Scientist: The surface this binder covers is an exposed strand edge on an exonuclease domain-containing protein from Gammaproteobacteria, together with the helices and loops beside it.

The target sequence is: MMKQCIQAFASAMFGRNKFRHDLRSKRVRDTSFAALDLELTSLDASTSQITSIGYVVGKAGRISLSSGGYHIIKTNADLGQSPVIHGLTQDILSEGEDLKDGLTALLRLCDKHILLFHNARLDLMALNSAFKRCQLPQIEITYIDTLQLALYQLNKQHQVLPNNSATLTVCRQRLDLPAFPAHNALDDALATLQLFFAQLNELGITPDDSLEALLHTKAVGKYQLG

The starting 80-residue minibinder is: MTERRDLDADDLRALYANGGVRIVDGEPVVDLNLVGETGRRLPISYSVRKESVDSQDPLLQQMIESLRPVLSNVEIRPPR

The predicted pose of the binder on its target:
Amino acid sequence: MMKQCIQAFASAMFGRNKFRHDLRSKRVRDTSFAALDLELTSLDASTSQITSIGYVVGKAGRISLSSGGYHIIKTNADLGQSPVIHGLTQDILSEGEDLKDGLTALLRLCDKHILLFHNARLDLMALNSAFKRCQLPQIEITYIDTLQLALYQLNKQHQVLPNNSATLTVCRQRLDLPAFPAHNALDDALATLQLFFAQLNELGITPDDSLEALLHTKAVGKYQLG
Amino acid sequence: MTERRDLDADDLRALYANGGVRIVDGEPVVDLNLVGETGRRLPISYSVRKESVDSQDPLLQQMIESLRPVLSNVEIRPPR
Repeated sequence: MMKQCIQAFASAMFGRNKFRHDLRSKRVRDTSFAALDLELTSLDASTSQITSIGYVVGKAGRISLSSGGYHIIKTNADLGQSPVIHGLTQDILSEGEDLKDGLTALLRLCDKHILLFHNARLDLMALNSAFKRCQLPQIEITYIDTLQLALYQLNKQHQVLPNNSATLTVCRQRLDLPAFPAHNALDDALATLQLFFAQLNELGITPDDSLEALLHTKAVGKYQLG
Repeated sequence: MTERRDLDADDLRALYANGGVRIVDGEPVVDLNLVGETGRRLPISYSVRKESVDSQDPLLQQMIESLRPVLSNVEIRPPR
């Protein structure tokens, strides 16, 4: 019992030091980011199925209009209220891609990019479940949660944090970003990547800074898919 | 203050023809700078490759459609 606790503690400390070192070696100007968003059949991650995947890629404040993607995923599942929320009907979904093919496209992103999510937990849980169902290889990703960046900045400014203070729309408005409709996962991925670049500027993170400069925000993490 | 306009493919082709573009791996690239609701330039741009415009790349068209609601907030200016 004591040896297992000591070993677990030492492994956790070693893992944190390695993660910090890895982030220190990555300058902002040299890092490629991929913002990712999912549309789901349910708000309950335990029963939800992915209906679409949107992503966009950017580096150094530039969003590449040739390097993103939008994948409608085939499903025969009961849609419930999701078409009212995201506008994807059964007819549209019946002609979508196979889930495994859509997730295979994401494997390339994970290898070469730091992933961005607005409220990462829900999307990561859905991706993890989907990776397991499709028997995809286990991978570890590094991600940044733009919701957590927003909460860090609001708390640093000693502002009262009402409900909804960190929704994508409100975070964008706070940083002078233009209104952006949330029609689909690609729209939201674009909005998230724009928000992230604006957040870096607001936090005073320069292109010469390393990603370690974000570690104290608690918005940067690792996650194992599959 | 530069006057903002809706962008179309002919506007992009004119920019590539008239210069004021970056060359990336031998290919001209235009940066479309995002302007905030208050009129300030934001630290965000969209990169558009000439090859993607000329070939009518379906991904580029999809991304332009997603950007359509904010295209009035984009200006074309050379990087400084």

How do they meet?

Colleague: Every structure and every effect on binding here is computed by prediction rather than measured. The binder's third strand pairs its backbone with target Gly61, Ile63 and Leu65. Its third helix covers target Leu65, Leu186 and Leu190, and a loop reaches target Asp176.

Scientist: Rate the binder mutations Tyr46 to Gln, Leu59 to His and Leu67 to Gln: do they help, hurt or make no difference?

Colleague: They are predicted to hurt badly. In the parent sequence, meaning the best so far, Tyr46 and Leu67 both rest on target Leu65, and Leu59 lies against target Gly68. The new design has no reliable bound position. Making a largely nonpolar face polar is the likely cause, though no single mutation can be blamed.

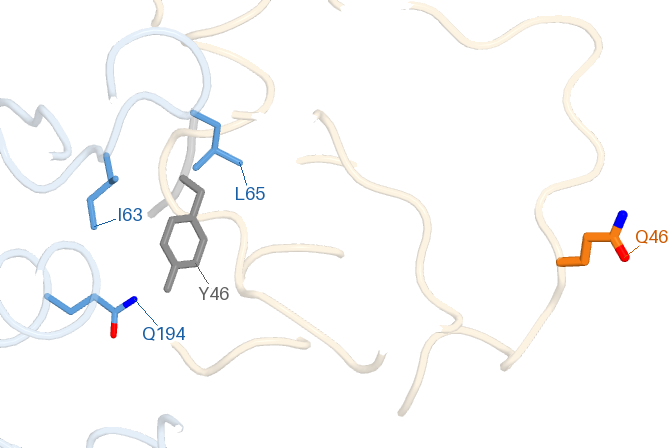
Tyr46 to Gln, laid onto the earlier pose, with the old side chain gray, the new one orange, and target Ile63, Leu65 and Gln194 blue. Each close-up shows one of several predicted models, with close polar atoms joined by dashes; the text follows the consensus of the predictions, so the two can differ.

Scientist: Are Glu37 to Trp and Ser45 to Trp likely to strengthen binding?

Colleague: No, they are predicted to be neutral, so neither is kept. In the binder's loop, Trp37 leans on target Asp176 and gives up target Pro178 and Ala179. Trp45 preserves the strand pairing and adds packing against target Gly61 and Arg62. Contacts lost elsewhere may offset these gains.

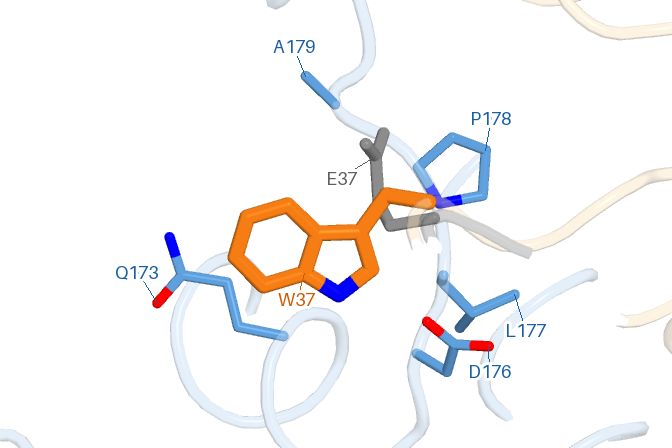
Glu37 to Trp, with target Asp176, Pro178 and Ala179.

Scientist: Imagine the parent sequence with only Asp31 to Tyr, Val48 to Tyr and Leu60 to Tyr. How would its affinity compare?

Colleague: Its predicted affinity is lower. Binder position 31 trades a salt bridge with target Arg62 for a hydrogen bond and packing. Tyr48 still meets target Leu65, but Tyr60 only grazes it, where leucine sits snugly. Either the lost charge pair or the poorer fit could contribute.

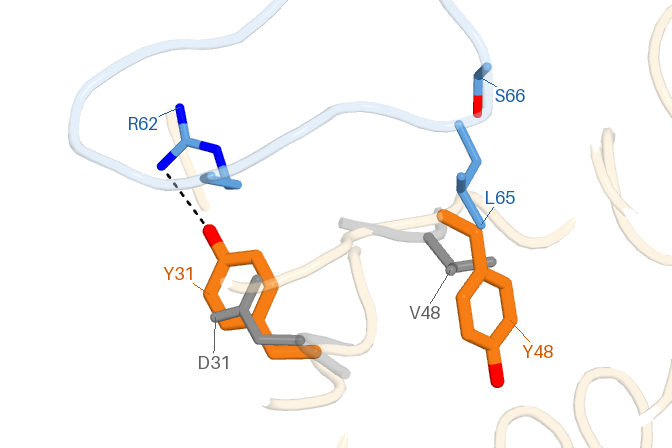
Asp31 to Tyr and Val48 to Tyr, with target Arg62, Leu65 and Ser66.

Scientist: How do you rate Arg22 to Gln, Ile44 to Arg and Leu59 to Val?

Colleague: They hurt severely in the prediction, leaving no dependable pose. Removing binder Arg22 from beside the like-charged target Arg62 looks sensible. However, the design also puts a charge where Ile44 lies against target Gln194 and shortens the side chain over target Gly68. Their effects cannot be separated.

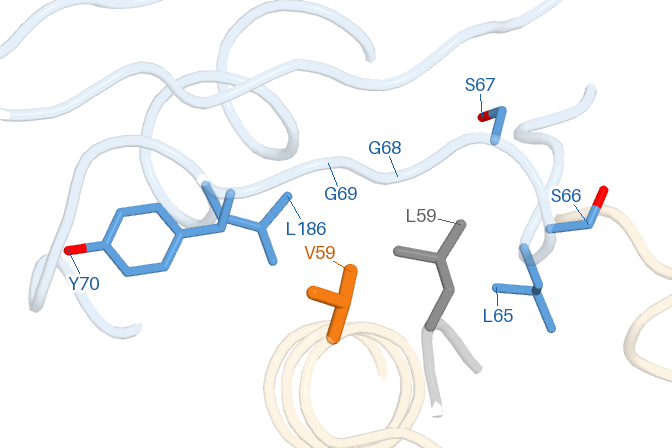
Leu59 to Val, with target Leu65 through Tyr70 and Leu186.

Scientist: Is Val35 to Met with Ser45 to Asp likely to strengthen binding?

Colleague: No, it is expected to weaken binding greatly. In the parent sequence, Val35 only brushes target Pro178, while Ser45 pairs with target Gly61 and Ile63. After mutation, the binder's placement is uncertain. Aspartate generally suits strands poorly and may unsettle the pairing, but the methionine could also matter.

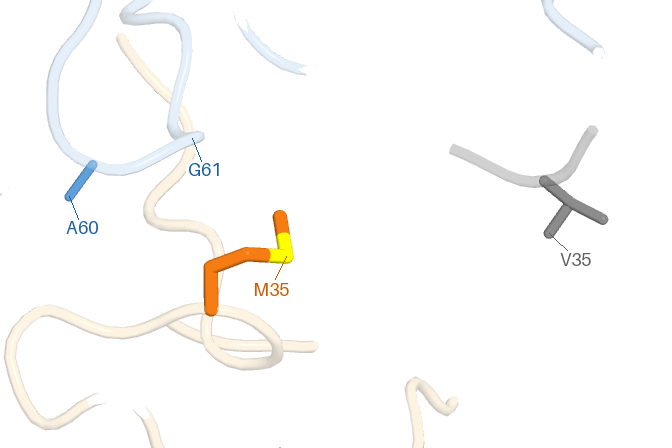
Val35 to Met, laid onto the earlier pose, with target Ala60 and Gly61.

Scientist: Suppose the only difference is Ile44 to Asn. How does affinity compare?

Colleague: It is predicted to be far lower. Binder Ile44 sits in the pairing strand against target Gln194, and with asparagine no convincing complex emerges. The two are similar in size, so the position probably needs isoleucine's nonpolar surface, its preference for strands, or both.

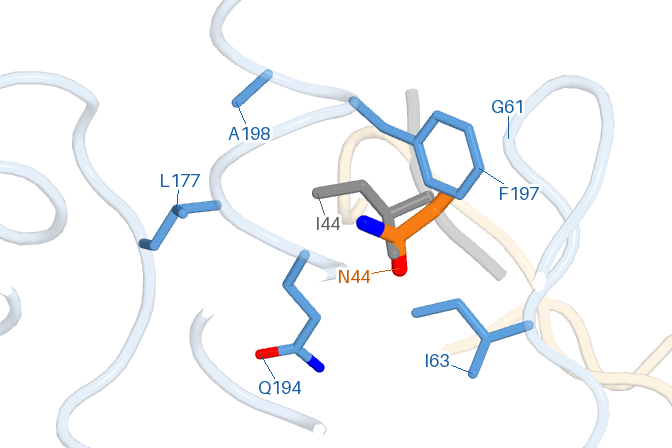
Ile44 to Asn, with target Ile63, Gln194, Phe197 and Ala198.

Scientist: Rate Arg13 to Ile, Val24 to Glu and Gln62 to Arg: helpful, harmful or neutral?

Colleague: Helpful, by prediction, and all three enter the parent sequence. The binder's new Arg62 lies on target Tyr70 and Leu186, just as the glutamine does. Binder positions 13 and 24 have no lasting target contact before or after. Elsewhere, binder Tyr46 gains packing with target Gln194, and binder Leu67 with target Phe180. That suggests a better overall fit, without showing which mutation produces it.

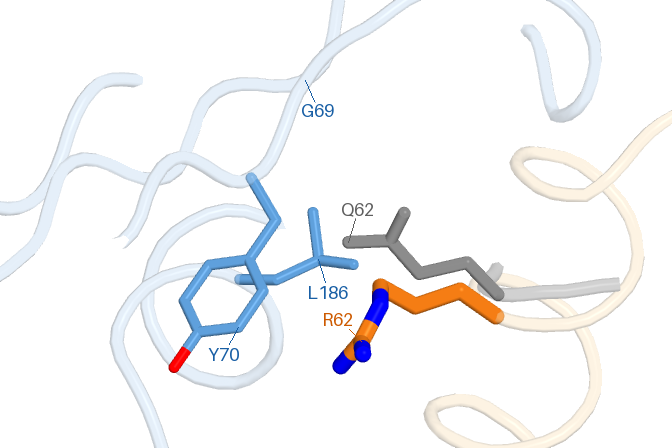
Gln62 to Arg, with target Gly69, Tyr70 and Leu186.

Scientist: Are Arg22 to Gln and Ser52 to Asp likely to improve binding?

Colleague: No, predicted binding is much weaker. Binder Ser52 hydrogen bonds to target Ser66, whereas aspartate hardly reaches it, and binder Arg49 loses its hold there too. Gln22 leaves target Arg62, which gains a salbridge-forming partner in binder Glu24. Disruption around the target's serine may outweigh that gain.

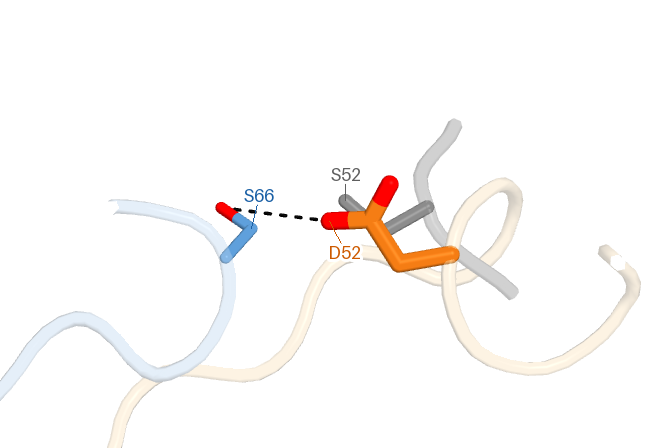
Ser52 to Asp, with target Ser66.

Scientist: Picture the binder with just its Arg62 to Val. What happens to affinity?

Colleague: Predicted affinity is roughly unchanged, and arginine stays. Valine gives up the packing on target Tyr70 and only skims target Leu186, so those contacts from this helix position seem to contribute little.

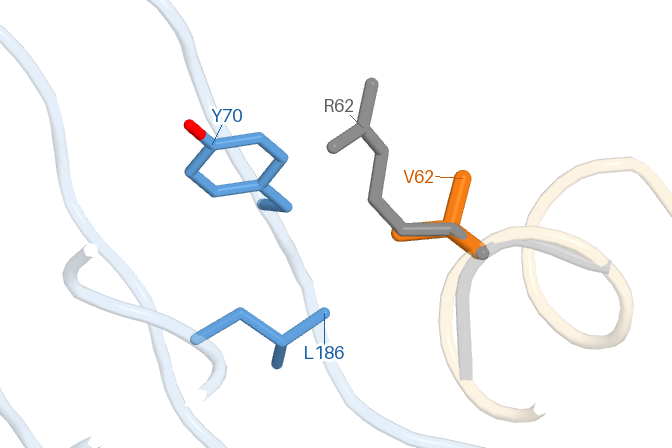
Binder Arg62 to Val, with target Tyr70 and Leu186.

Scientist: Do Asp57 to Glu and Ser66 to Glu in the binder help, hurt or do neither?

Colleague: They are predicted to hurt a great deal. The binder's Ser66, in the third helix, hydrogen bonds to target Asp187. Glutamate loses that bond and brings a negative charge near another, a plausible penalty. The loop mutation at binder position 57 also removes a faint contact with target Ser66, so the cause is not isolated.

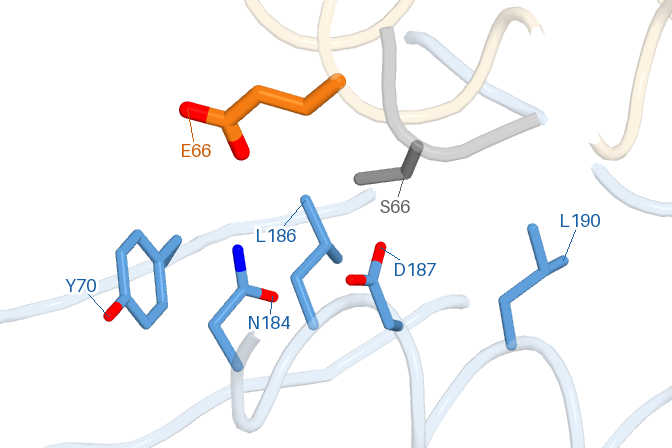
Binder Ser66 to Glu, with target Asn184, Leu186, Asp187 and Leu190.

Scientist: Is Met63 to Asp likely to strengthen binding?

Colleague: No, it should weaken it sharply, according to the prediction. Met63 reaches from the binder's third helix into a cluster of target Val56, Leu65, Leu186 and Leu190. Aspartate holds none of these contacts. A short, charged side chain presumably cannot fill that space and is costly to bury there.

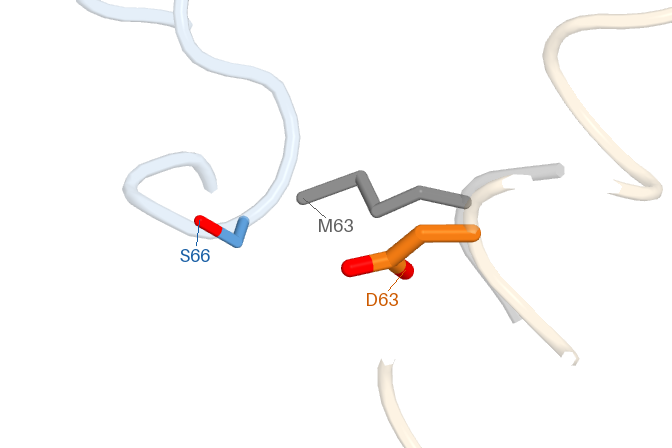
Met63 to Asp, with the old binder laid onto the new pose and target Ser66 shown.

Scientist: Imagine Leu59 to Asp alone. How would that compare with the parent sequence?

Colleague: Its computed affinity is far lower. Binder Leu59 lies over target Ser67 and Gly68, and aspartate loses touch with them. Glycine has no side chain, so it probably offers a flat patch that leucine can cover, while a carboxylate would rather stay in water.

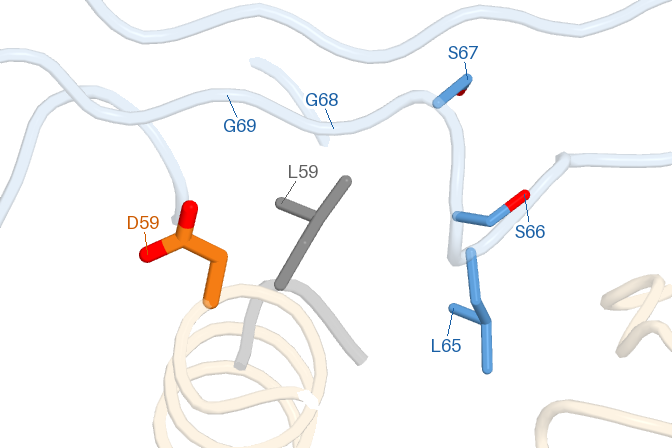
Leu59 to Asp, with target Leu65 through Gly69.

Scientist: How would you rate Val48 to Leu with Leu59 to Ile?

Colleague: The pair is predicted to hurt. Leu48 still meets target Leu65, while Ile59 keeps target Gly68 and swaps target Ser67 for Tyr70. Binder Arg49 and Ser52 both lose hydrogen bonds to target Ser66. Both mutations preserve nonpolar character, so shape appears to matter as well.

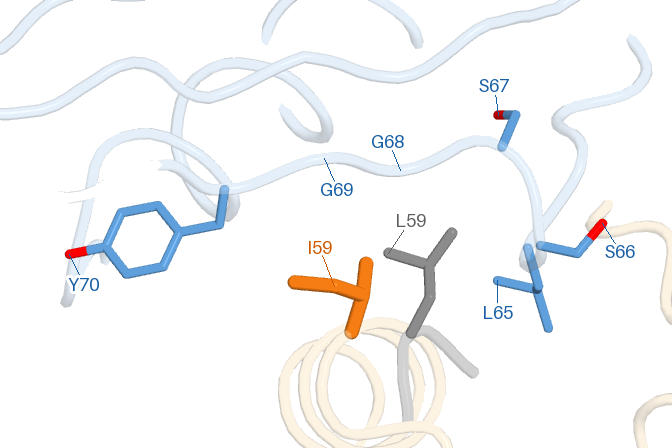
Leu59 to Ile, with target Leu65 through Tyr70.

Scientist: Would Leu42 to Tyr and Val70 to Ile be likely to tighten binding?

Colleague: No, modelled binding is weaker. Binder Leu42 touches target Asp176 and Leu177. Tyrosine adds hydrogen bonds to the backbone there and reaches target Leu175 and Ala198, while Ile70 keeps valine's partners. But binder Glu37 loses hydrogen bonds and binder Met63 comes off target Leu190. The added bulk may buy local contacts at the expense of the wider fit.

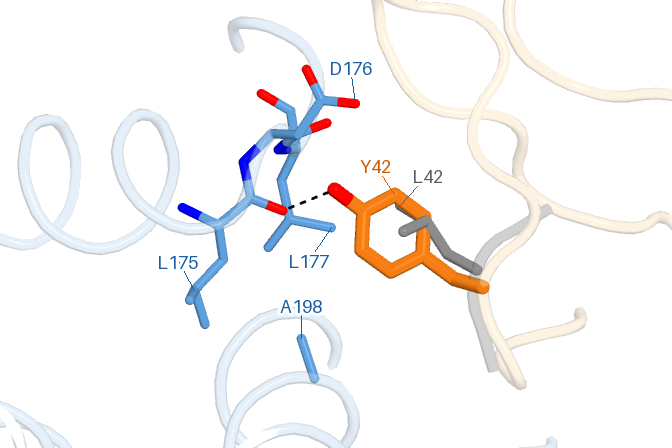
Leu42 to Tyr, with target Leu175, Asp176, Leu177 and Ala198.

Scientist: Consider a design differing only by Tyr16 to Phe and Tyr46 to Phe. Where does its affinity stand?

Colleague: It is predicted to be higher, and both mutations join the parent sequence. Phe46 keeps the packing on target Ile63, Leu65 and Gln194 without tyrosine's hydrogen bond to Gln194, so the ring seems to be the useful part. Position 16, in the binder's first helix, has no stable target contact with either residue, but it could contribute indirectly.

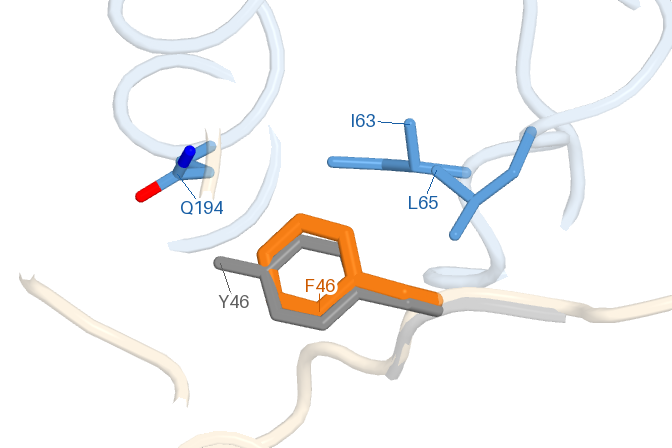
Tyr46 to Phe, with target Ile63, Leu65 and Gln194.

Scientist: Rate Ser45 to Tyr, Arg49 to Thr and Leu59 to Met.

Colleague: They are neutral in the prediction and are not carried forward. Tyr45 keeps the backbone pairing and adds contact with target Arg62, while Thr49 nearly lets go of target Ser66. Met59 covers target Gly68 as leucine does, suggesting that a flexible nonpolar substitute is tolerated, though gains and losses could be cancelling.

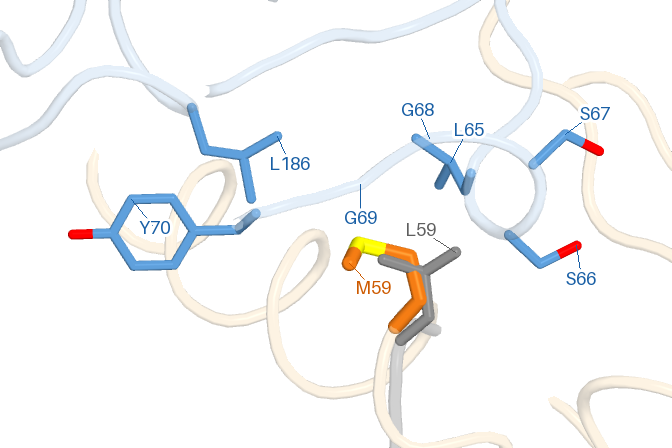
Leu59 to Met, with target Leu65 through Tyr70 and Leu186.

Scientist: Is Leu42 to Thr likely to strengthen binding?

Colleague: Yes, stronger binding is predicted, and the mutation is kept. Thr42 retains target Leu177 and adds target Ala198. Farther away, binder Phe16 reaches target Leu65, binder Asp25 replaces Asp31 in a salt bridge with target Arg62, and binder Glu37 loses a backbone bond to target Asp176. Threonine is smaller than leucine or tyrosine and favors strands, so it may let the binder settle more comfortably.

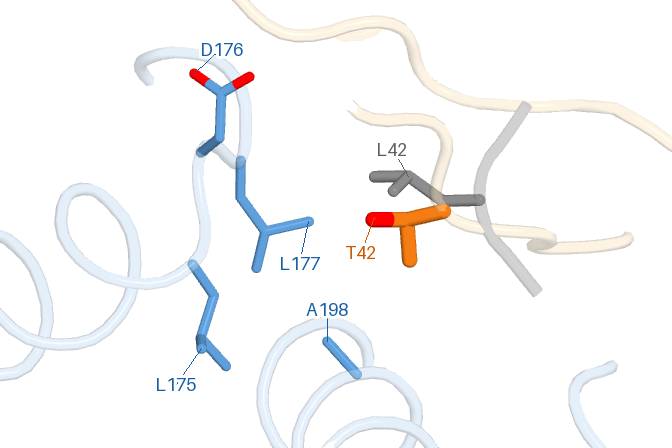
Leu42 to Thr, with target Leu175, Asp176, Leu177 and Ala198.

Scientist: Which design is best overall?

Colleague: That one, which is predicted to bind far better than the start and has a confidently modelled interface. It carries Arg13 to Ile, Tyr16 to Phe, Val24 to Glu, Leu42 to Thr, Tyr46 to Phe and Gln62 to Arg.

Its sequence is: MTERRDLDADDLIALFANGGVRIEDGEPVVDLNLVGETGRRTPISFSVRKESVDSQDPLLQRMIESLRPVLSNVEIRPPR

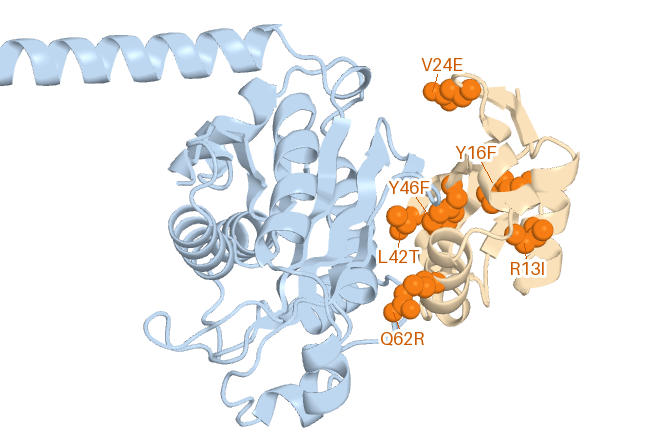
The whole final complex, with the target pale blue, the binder pale orange and the side chains that differ from the start as orange spheres.

Scientist: So what does this target want from a binder?

Colleague: The predictions favor a strand that pairs with the target's edge through binder positions 45 and 47, with nonpolar side chains packed alongside. Single mutations make the clearest case for binder Ile44 in that strand, Met63 in the target's leucine-rich cluster, and Leu59 over target Gly68. A compact threonine is favored at binder position 42 and, less certainly, phenylalanine at 46.

Around that core, the favored designs keep binder Ser52 and Ser66 as small hydrogen-bonding partners for target Ser66 and Asp187, respectively, and place an acidic side chain near target Arg62. Binder position 62 accepts valine, and 45 appears to accept aromatic rings.

The predictions argue against polar or charged replacements in the nonpolar core, against acids in place of those serines, and against taking on bulk merely because it adds contacts.